# Fitting a nanobody to the exposed strand of EthD

An exposed strand offers a binder a row of backbone hydrogen bonds, but the side chains around it must be accommodated too. On the EthD protein from Hyphomicrobiales, such a strand lay beside a helix, mixing greasy leucines with lysine, arginine and aspartate. The problem was to cover the hydrophobic surface while living with the charges.

The structures and outcomes here all came from computer prediction, and no binding was measured.

Target sequence: MIVRMAFFRGTIHPGHEQAFEAFVLERLKPMWLRFPGLRDLSIQFERARDDGAPPIPLVLSMRFDDWGALQHALADPIRMESRAVTAELLTLFDGKVEHHVFEA

Starting nanobody: QVQLVESGGGLVQAGGSLRLSCAASGSIYYIEMMGWYRQAPGKERELVAAITHSGDINYADSVKGRFTISRDNAKNTVYLQMNSLKPEDTAVYYCNFADERRSRNVLRFRSYWGKGTPVTVSS

A model of the two together, with the target as the first chain:
Amino acid sequence: MIVRMAFFRGTIHPGHEQAFEAFVLERLKPMWLRFPGLRDLSIQFERARDDGAPPIPLVLSMRFDDWGALQHALADPIRMESRAVTAELLTLFDGKVEHHVFEA
Amino acid sequence: QVQLVESGGGLVQAGGSLRLSCAASGSIYYIEMMGWYRQAPGKERELVAAITHSGDINYADSVKGRFTISRDNAKNTVYLQMNSLKPEDTAVYYCNFADERRSRNVLRFRSYWGKGTPVTVSS
Repeated sequence: MIVRMAFFRGTIHPGHEQAFEAFVLERLKPMWLRFPGLRDLSIQFERARDDGAPPIPLVLSMRFDDWGALQHALADPIRMESRAVTAELLTLFDGKVEHHVFEA
Repeated sequence: QVQLVESGGGLVQAGGSLRLSCAASGSIYYIEMMGWYRQAPGKERELVAAITHSGDINYADSVKGRFTISRDNAKNTVYLQMNSLKPEDTAVYYCNFADERRSRNVLRFRSYWGKGTPVTVSS
């Protein structure tokens, strides 16, 4: 099984934490659920981190059956549509979105 | 274990109509989204229609105005009314349910997929 994780590494603009989370749940979640072949989605908001650890306020994980299923999902128009909506979210955020693919 | 069972597929002449249904059985917690996808021979699986728990609906452009998604939440069932069918609509149609498992700071969704129901539209 293959898991693709997106790490939102950085800081949500002060005072915009609730707006950031609401945007994720109301705008992006429905789009992520439409990725073809998706088996599982998890959306995690950071509760705490060790001293000195860089902040990661959001991690999302998508599970697929195999590498081919992941490549098919990434080729679907929903990926680019969700990237456009993510750009709106990032106006509340100082940082980067980093993707990693894991064997699971 | 959740199982999705599609029905209503078959052979129909161009211009005709079909109604697909998909019922979920097993341990469902909270259905956030129901949808229909299709895969034609030699093509990738694509979204046809999806409906969220709140009632928001998305259609593929190729089916807007011809297909209508609806649901019966009491029966954990999703429907696809397909009118004005074209040969290009020929595909295997798959239903999909996203079941939400909530916790405090973690939202988890398990997606279930049906085995598919073939639809053939003859010219």

Numbering runs sequentially along each chain, without an antibody scheme. The nanobody began with its CDR3 loop paired along target Arg39 to Ile43, CDR1 against the helix, and framework residues near target Pro36 and His72. A script chose the swaps, all in the nanobody, and each design was compared with the best so far, called the reference.

## Design 1: asparagine 58 to glutamine, asparagine 96 to tyrosine, arginine 110 to tyrosine

In CDR2, Asn58 hydrogen-bonded to target Arg34. In CDR3, Asn96 grazed target Leu33 and Arg110 formed a salt bridge with target Asp40. Predicted affinity was much lower after these swaps. No reliable binding arrangement emerged, so the loss could not be traced to any one of them.

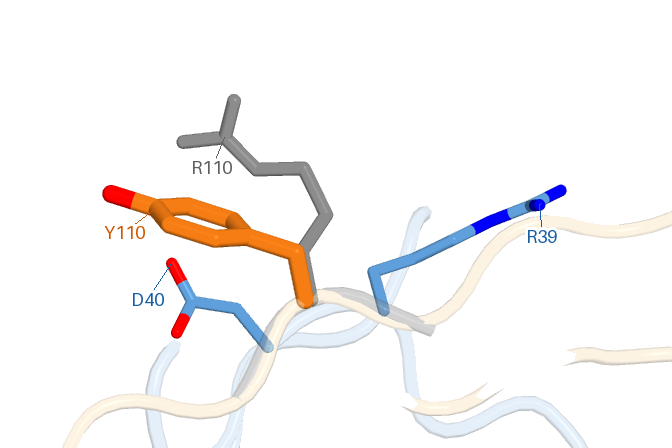
Arginine 110 to tyrosine near target Arg39 and Asp40, with the old side chain gray, the new one orange and target residues blue. Throughout, dashed lines are the polar contacts of just the one model drawn; some don't hold up in repeat predictions, and the text doesn't count them.

## Design 2: arginine 104 to aspartate, leucine 107 to serine, arginine 110 to glutamate

Within CDR3, Arg104 had no stable partner, Leu107 rested on target Leu25, and Arg110 paired with target Asp40. The design scored below the reference. Asp104 gained a salt bridge to target Arg47, but Glu110 lost the one to Asp40. Ser107 kept a backbone bond to target Ile43 while leaving Leu25, so lost hydrophobic cover was one plausible cost.

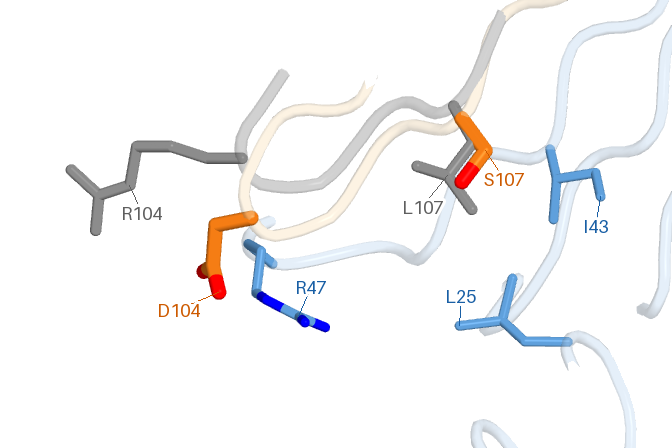
Leucine 107 to serine and arginine 104 to aspartate, with target Leu25, Ile43 and Arg47.

## Design 3: tyrosine 29 to glycine, asparagine 58 to threonine, leucine 107 to tyrosine

Tyr29 in CDR1 made no lasting contact, Asn58 bonded to target Arg34, and Leu107 lay against target Leu25. The combination was expected to enhance affinity and became the reference. Tyr107 reached across target Leu25, Ile43 and Phe45, whereas Gly29 stayed clear and Thr58 only brushed Arg34. The ring's wider hydrophobic coverage probably helped, although it was not tested alone.

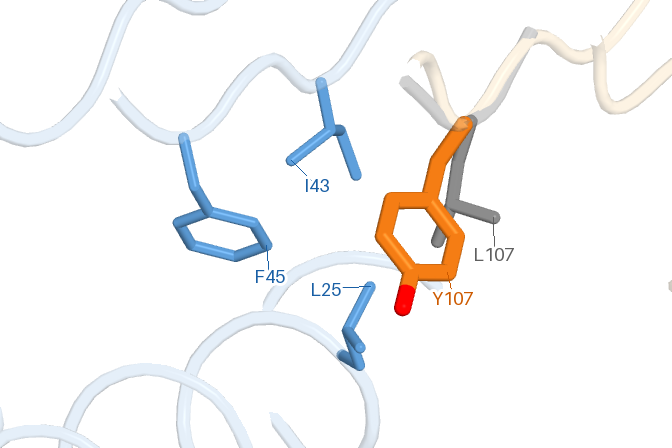
Leucine 107 to tyrosine beside target Leu25, Ile43 and Phe45.

## Design 4: tyrosine 107 to aspartate, phenylalanine 109 to isoleucine, serine 111 to threonine

Tyr107 covered target Leu25, Ile43 and Phe45, and Phe109 sat among target Lys29, Leu33 and Leu41. Ser111 touched target Leu38 and Arg39. These swaps were predicted to be damaging. Asp107 formed a salt bridge with Lys29 but gave up Phe45, Ile109 no longer reached Lys29, and Thr111 retained hydrogen bonds while losing packing. The new charge pair apparently could not replace two aromatic rings.

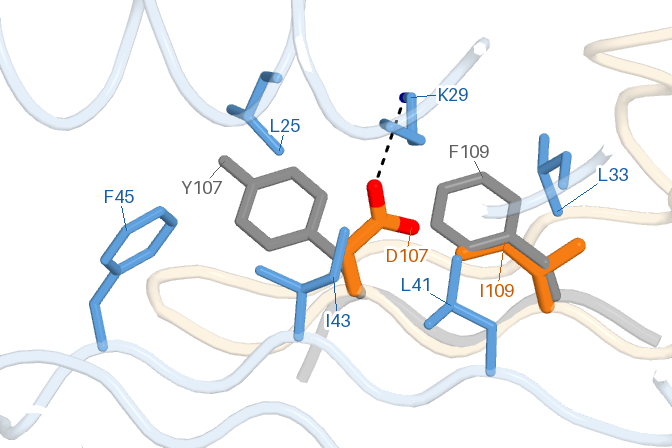
Phenylalanine 109 to isoleucine and tyrosine 107 to aspartate, with target Leu25, Lys29, Leu33, Leu41 and Phe45.

## Design 5: threonine 58 to asparagine, glutamate 100 to arginine, serine 111 to aspartate

Thr58 skimmed target Arg34, Glu100 in CDR3 had no regular partner, and Ser111 bonded to the backbone of target Leu38 and Arg39. The design scored far below the reference and could not be placed with confidence. Asn58 had worked within the starting interface, which cast more suspicion on the other swaps. Aspartate may have been costly to bury against Leu38.

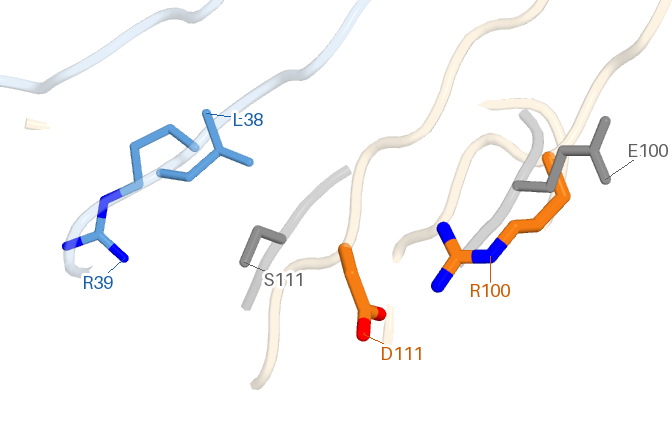
Serine 111 to aspartate and glutamate 100 to arginine, with target Leu38 and Arg39.

## Design 6: threonine 58 to serine, arginine 108 to asparagine, phenylalanine 109 to aspartate

Thr58 lightly touched target Arg34, as Arg108 did target Asp40 to Ser42. Phe109 nestled against target Lys29, Leu33 and Leu41. A large drop in affinity was predicted, and the complex had no dependable geometry. Putting a carboxylate between two leucines was a likely contributor, since it would shed water for little return.

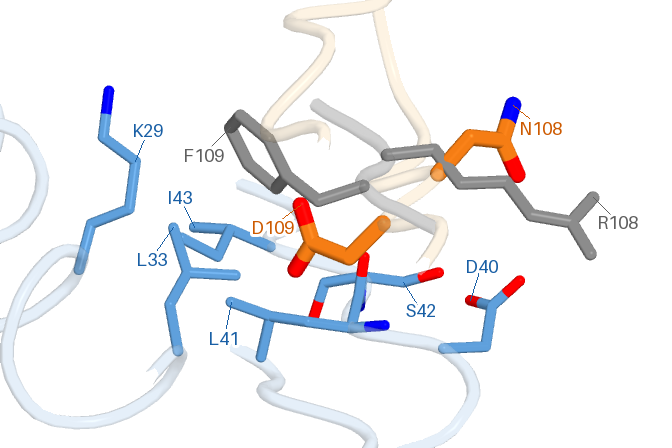
Phenylalanine 109 to aspartate and arginine 108 to asparagine, overlaid on the reference pose near target Lys29, Leu33, Asp40 and Leu41.

## Design 7: glutamate 32 to glutamine, phenylalanine 109 to glutamine, serine 111 to tryptophan

Glu32 in CDR1 formed a salt bridge with target Lys29, Phe109 filled the space by target Leu33 and Leu41, and Ser111 adjoined target Leu38. Predicted affinity was lower. Gln32 made a neutral hydrogen bond to Lys29, Gln109 kept the ring's neighbors, and Trp111 reached Leu33. Touching the same leucines with a polar amide was probably worth less than doing so with a ring.

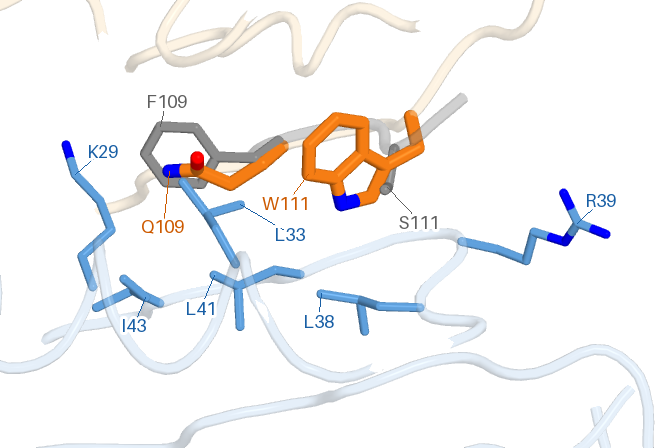
Phenylalanine 109 to glutamine and serine 111 to tryptophan, with target Lys29, Leu33, Leu38, Arg39 and Leu41.

## Design 8: serine 54 to glycine, arginine 110 to glutamate, serine 111 to valine

Ser54 in CDR2 made no steady contact. Arg110 paired with target Asp40 but also lay near target Arg63, and Ser111 bonded to the backbone of target Leu38. This set was predicted to be advantageous and was carried forward.

Gly54 remained out of contact, and Glu110 gave up both the salt bridge and the like-charge encounter. Val111 packed against target Leu38 and Arg39, while nanobody Leu47, Ala50 and Thr58 settled against target Arg34. Valine, nonpolar and comfortable in strands, may have improved the fit. Glu110 had also appeared in the lower-scoring design 2, so its own contribution stayed uncertain.

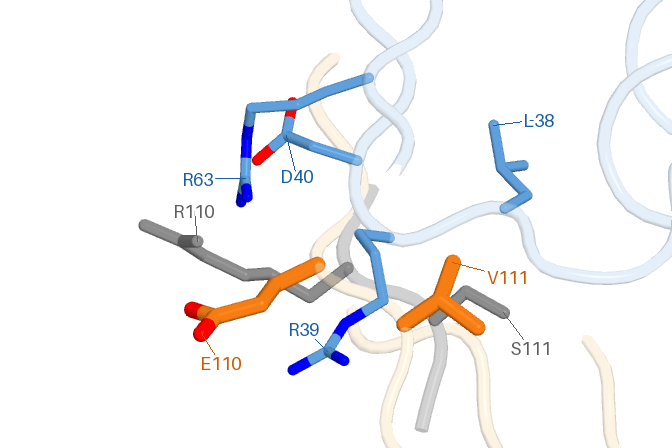
Serine 111 to valine and arginine 110 to glutamate, with target Leu38, Arg39, Asp40 and Arg63.

## Design 9: aspartate 56 to threonine, tyrosine 107 to phenylalanine, valine 111 to alanine

Asp56 in CDR2 had no consistent partner, Tyr107 lay on target Leu25 and Phe45, and Val111 met target Leu38 and Arg39. The swaps were expected to reduce affinity sharply. Thr56 stayed clear and Phe107 preserved the ring's contacts, but Ala111 lost Leu38, and the framework slipped off target Pro36. The shorter side chain at 111 was the most visible suspect, though the missing hydroxyl at 107 could also have mattered.

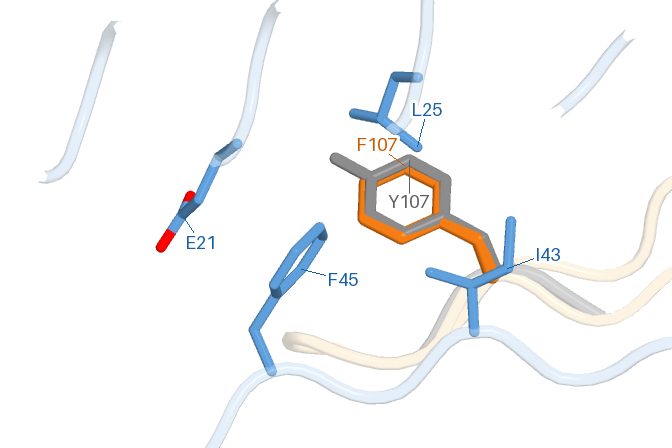
Tyrosine 107 to phenylalanine among target Glu21, Leu25, Ile43 and Phe45.

## Design 10: methionine 33 to glutamine, arginine 108 to tyrosine, valine 111 to glycine

Met33 in CDR1 spanned target Pro30, Leu33 and Arg34. In this reference Arg108 formed a salt bridge with target Asp40, and Val111 packed against target Leu38 and Arg39. The design scored far lower. Gln33 kept only Leu33, Tyr108 offered Asp40 a neutral hydrogen bond, and Gly111 held just its backbone bond. Thinner packing at two places probably added up.

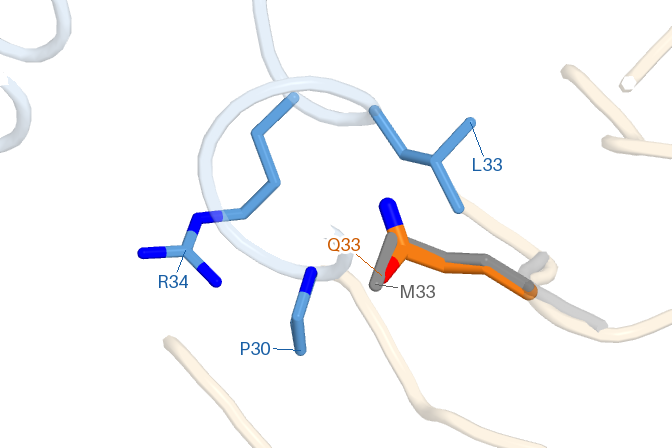
Methionine 33 to glutamine against target Pro30, Leu33 and Arg34.

## Design 11: glutamate 32 to aspartate, arginine 104 to serine, arginine 108 to lysine

Glu32 both packed and paired with target Lys29, Arg104 lay near the like-charged target Arg47, and Arg108 engaged target Asp40. Predicted affinity fell. Asp32 kept its salt bridge without the packing, Ser104 hardly met Arg47, and Lys108 lost Asp40. Conserving charge seemed insufficient when reach and shape changed.

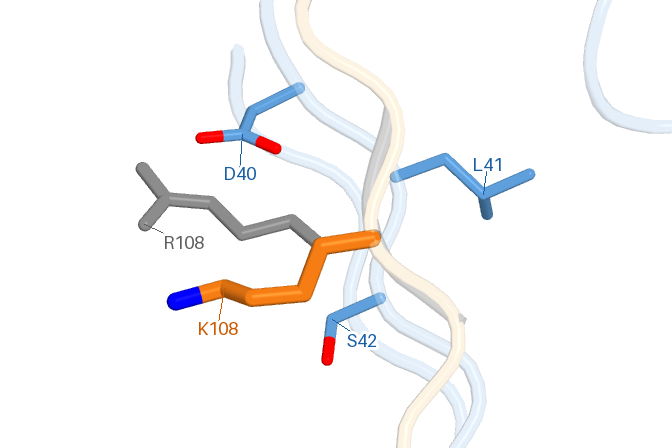
Arginine 108 to lysine beside target Asp40, Leu41 and Ser42.

## Design 12: tyrosine 107 to valine, arginine 108 to tyrosine, valine 111 to glycine

Tyr107 contacted target Leu25 and Phe45, Arg108 target Asp40, and Val111 target Leu38 and Arg39. The trio was predicted to be severely damaging, leaving no trustworthy model of the complex. Design 10 had stayed docked with the same swaps at 108 and 111, hinting that the ring at 107 helped anchor the loop.

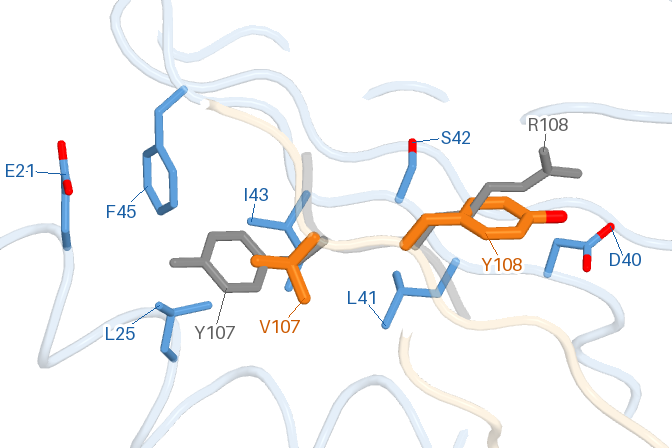
Tyrosine 107 to valine and arginine 108 to tyrosine, with target Leu25, Asp40, Ile43 and Phe45.

## Design 13: tyrosine 107 to phenylalanine, phenylalanine 109 to proline, valine 111 to phenylalanine

These three residues paired their backbones with target Ile43, Leu41 and Arg39, respectively, besides packing with their side chains. Predicted affinity was far lower, and the binding mode was unresolved. Proline lacks an amide hydrogen and fits strands poorly, so it may have disrupted the central pairing. Phe111 may also have been too bulky.

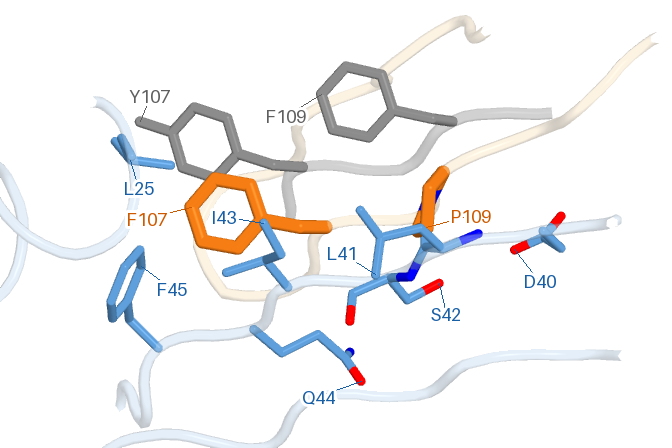
Tyrosine 107 to phenylalanine and phenylalanine 109 to proline, overlaid on the reference pose by target Leu25 and Asp40 through Phe45.

## Design 14: methionine 33 to valine, arginine 104 to glutamate, glutamate 110 to tryptophan

Met33 lay across target Pro30, Leu33 and Arg34, Arg104 was near target Arg47, and Glu110 grazed target Arg39 and Asp40. This design scored far below the reference. Neither Glu104 nor Trp110 found a firm partner. Val33, like glutamine before it, touched only Leu33, suggesting that the position needed both length and nonpolar character.

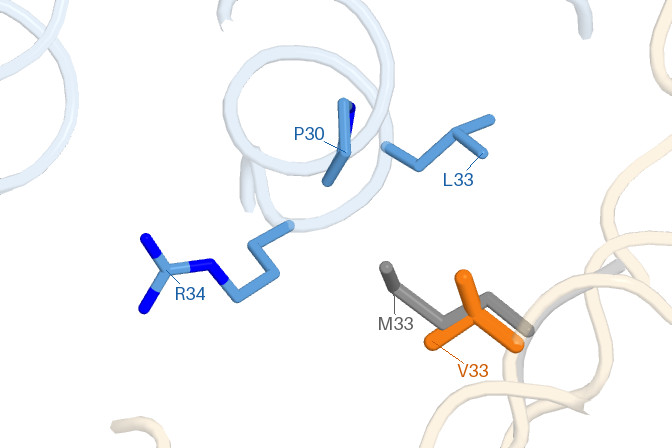
Methionine 33 to valine next to target Pro30, Leu33 and Arg34.

## Design 15: arginine 104 to lysine, tyrosine 107 to isoleucine, arginine 108 to tyrosine

Arg104 neighbored target Arg47, Tyr107 bridged target Leu25 and Phe45, and Arg108 paired with target Asp40. The swaps were expected to reduce affinity. Lys104 made no steady contact, Ile107 kept Leu25 but missed Phe45, and Tyr108 again replaced the salt bridge with a hydrogen bond. Either of those last two changes could have explained the decline.

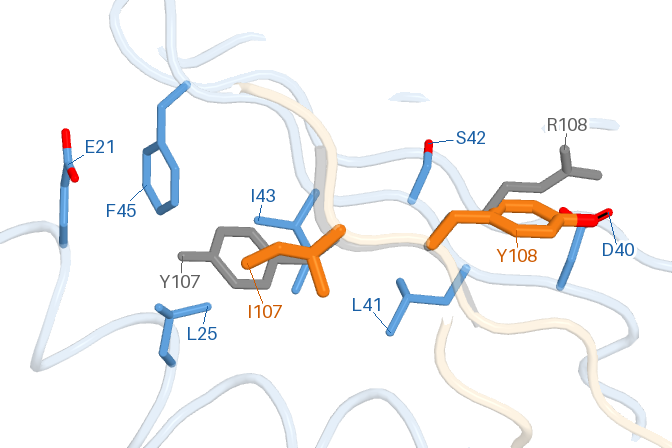
Tyrosine 107 to isoleucine and arginine 108 to tyrosine, with target Leu25, Asp40, Ile43 and Phe45.

## Design 16: tyrosine 30 to arginine, arginine 104 to proline, asparagine 105 to glycine

Tyr30 in CDR1 had no stable contact, Arg104 sat near target Arg47, and Asn105 brushed target Ile43 to Phe45 and Arg47. Predicted affinity was higher, and the swaps were kept. Arg30 and Pro104 stayed off the target, while Gly105 touched it only lightly. Relief of charge repulsion may have helped, but earlier designs that removed Arg104 had scored lower. The proline and glycine may have favored a useful turn; the contacts alone did not explain the gain.

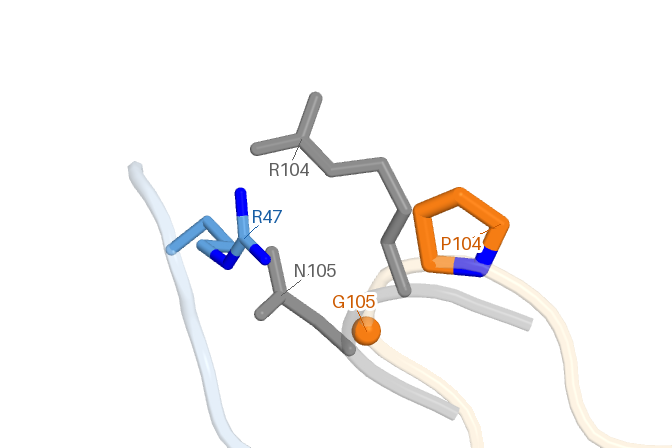
Asparagine 105 to glycine and arginine 104 to proline near target Arg47.

## The resulting nanobody

Design 16 was the best overall, combining its swaps with those of designs 3 and 8. It scored far above the starting nanobody, with a confidently predicted interface.

Final sequence: QVQLVESGGGLVQAGGSLRLSCAASGSIGRIEMMGWYRQAPGKERELVAAITHGGDITYADSVKGRFTISRDNAKNTVYLQMNSLKPEDTAVYYCNFADERRSPGVYRFEVYWGKGTPVTVSS

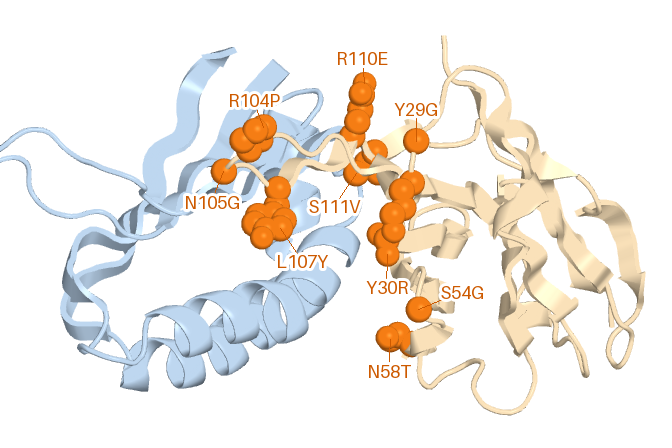
The final complex, with the target pale blue, the nanobody pale orange and side chains that differ from the start as orange spheres.

## What this target wants from a binder

The predictions favored a CDR3 strand paired with target Arg39, Leu41 and Ile43, carrying nonpolar bulk at alternating positions. That meant tyrosine at 107 over target Leu25 and Phe45, phenylalanine at 109 against target Leu33 and Leu41, and a compact valine at 111 beside target Leu38.

Around this core, they favored a long hydrophobic Met33 on the helix, Glu32 opposite target Lys29, and Arg108 opposite target Asp40. Framework Tyr37 and Trp113 covered target Pro36, while Glu44 and Arg45 held target His72.

Designs scored lower when they put charged or small polar groups in place of the hydrophobic anchors, shortened or polarized position 33, shrank or greatly enlarged 111, or placed proline within the paired strand. Because swaps always came in groups, each of these preferences remained an inference from the pattern of predictions.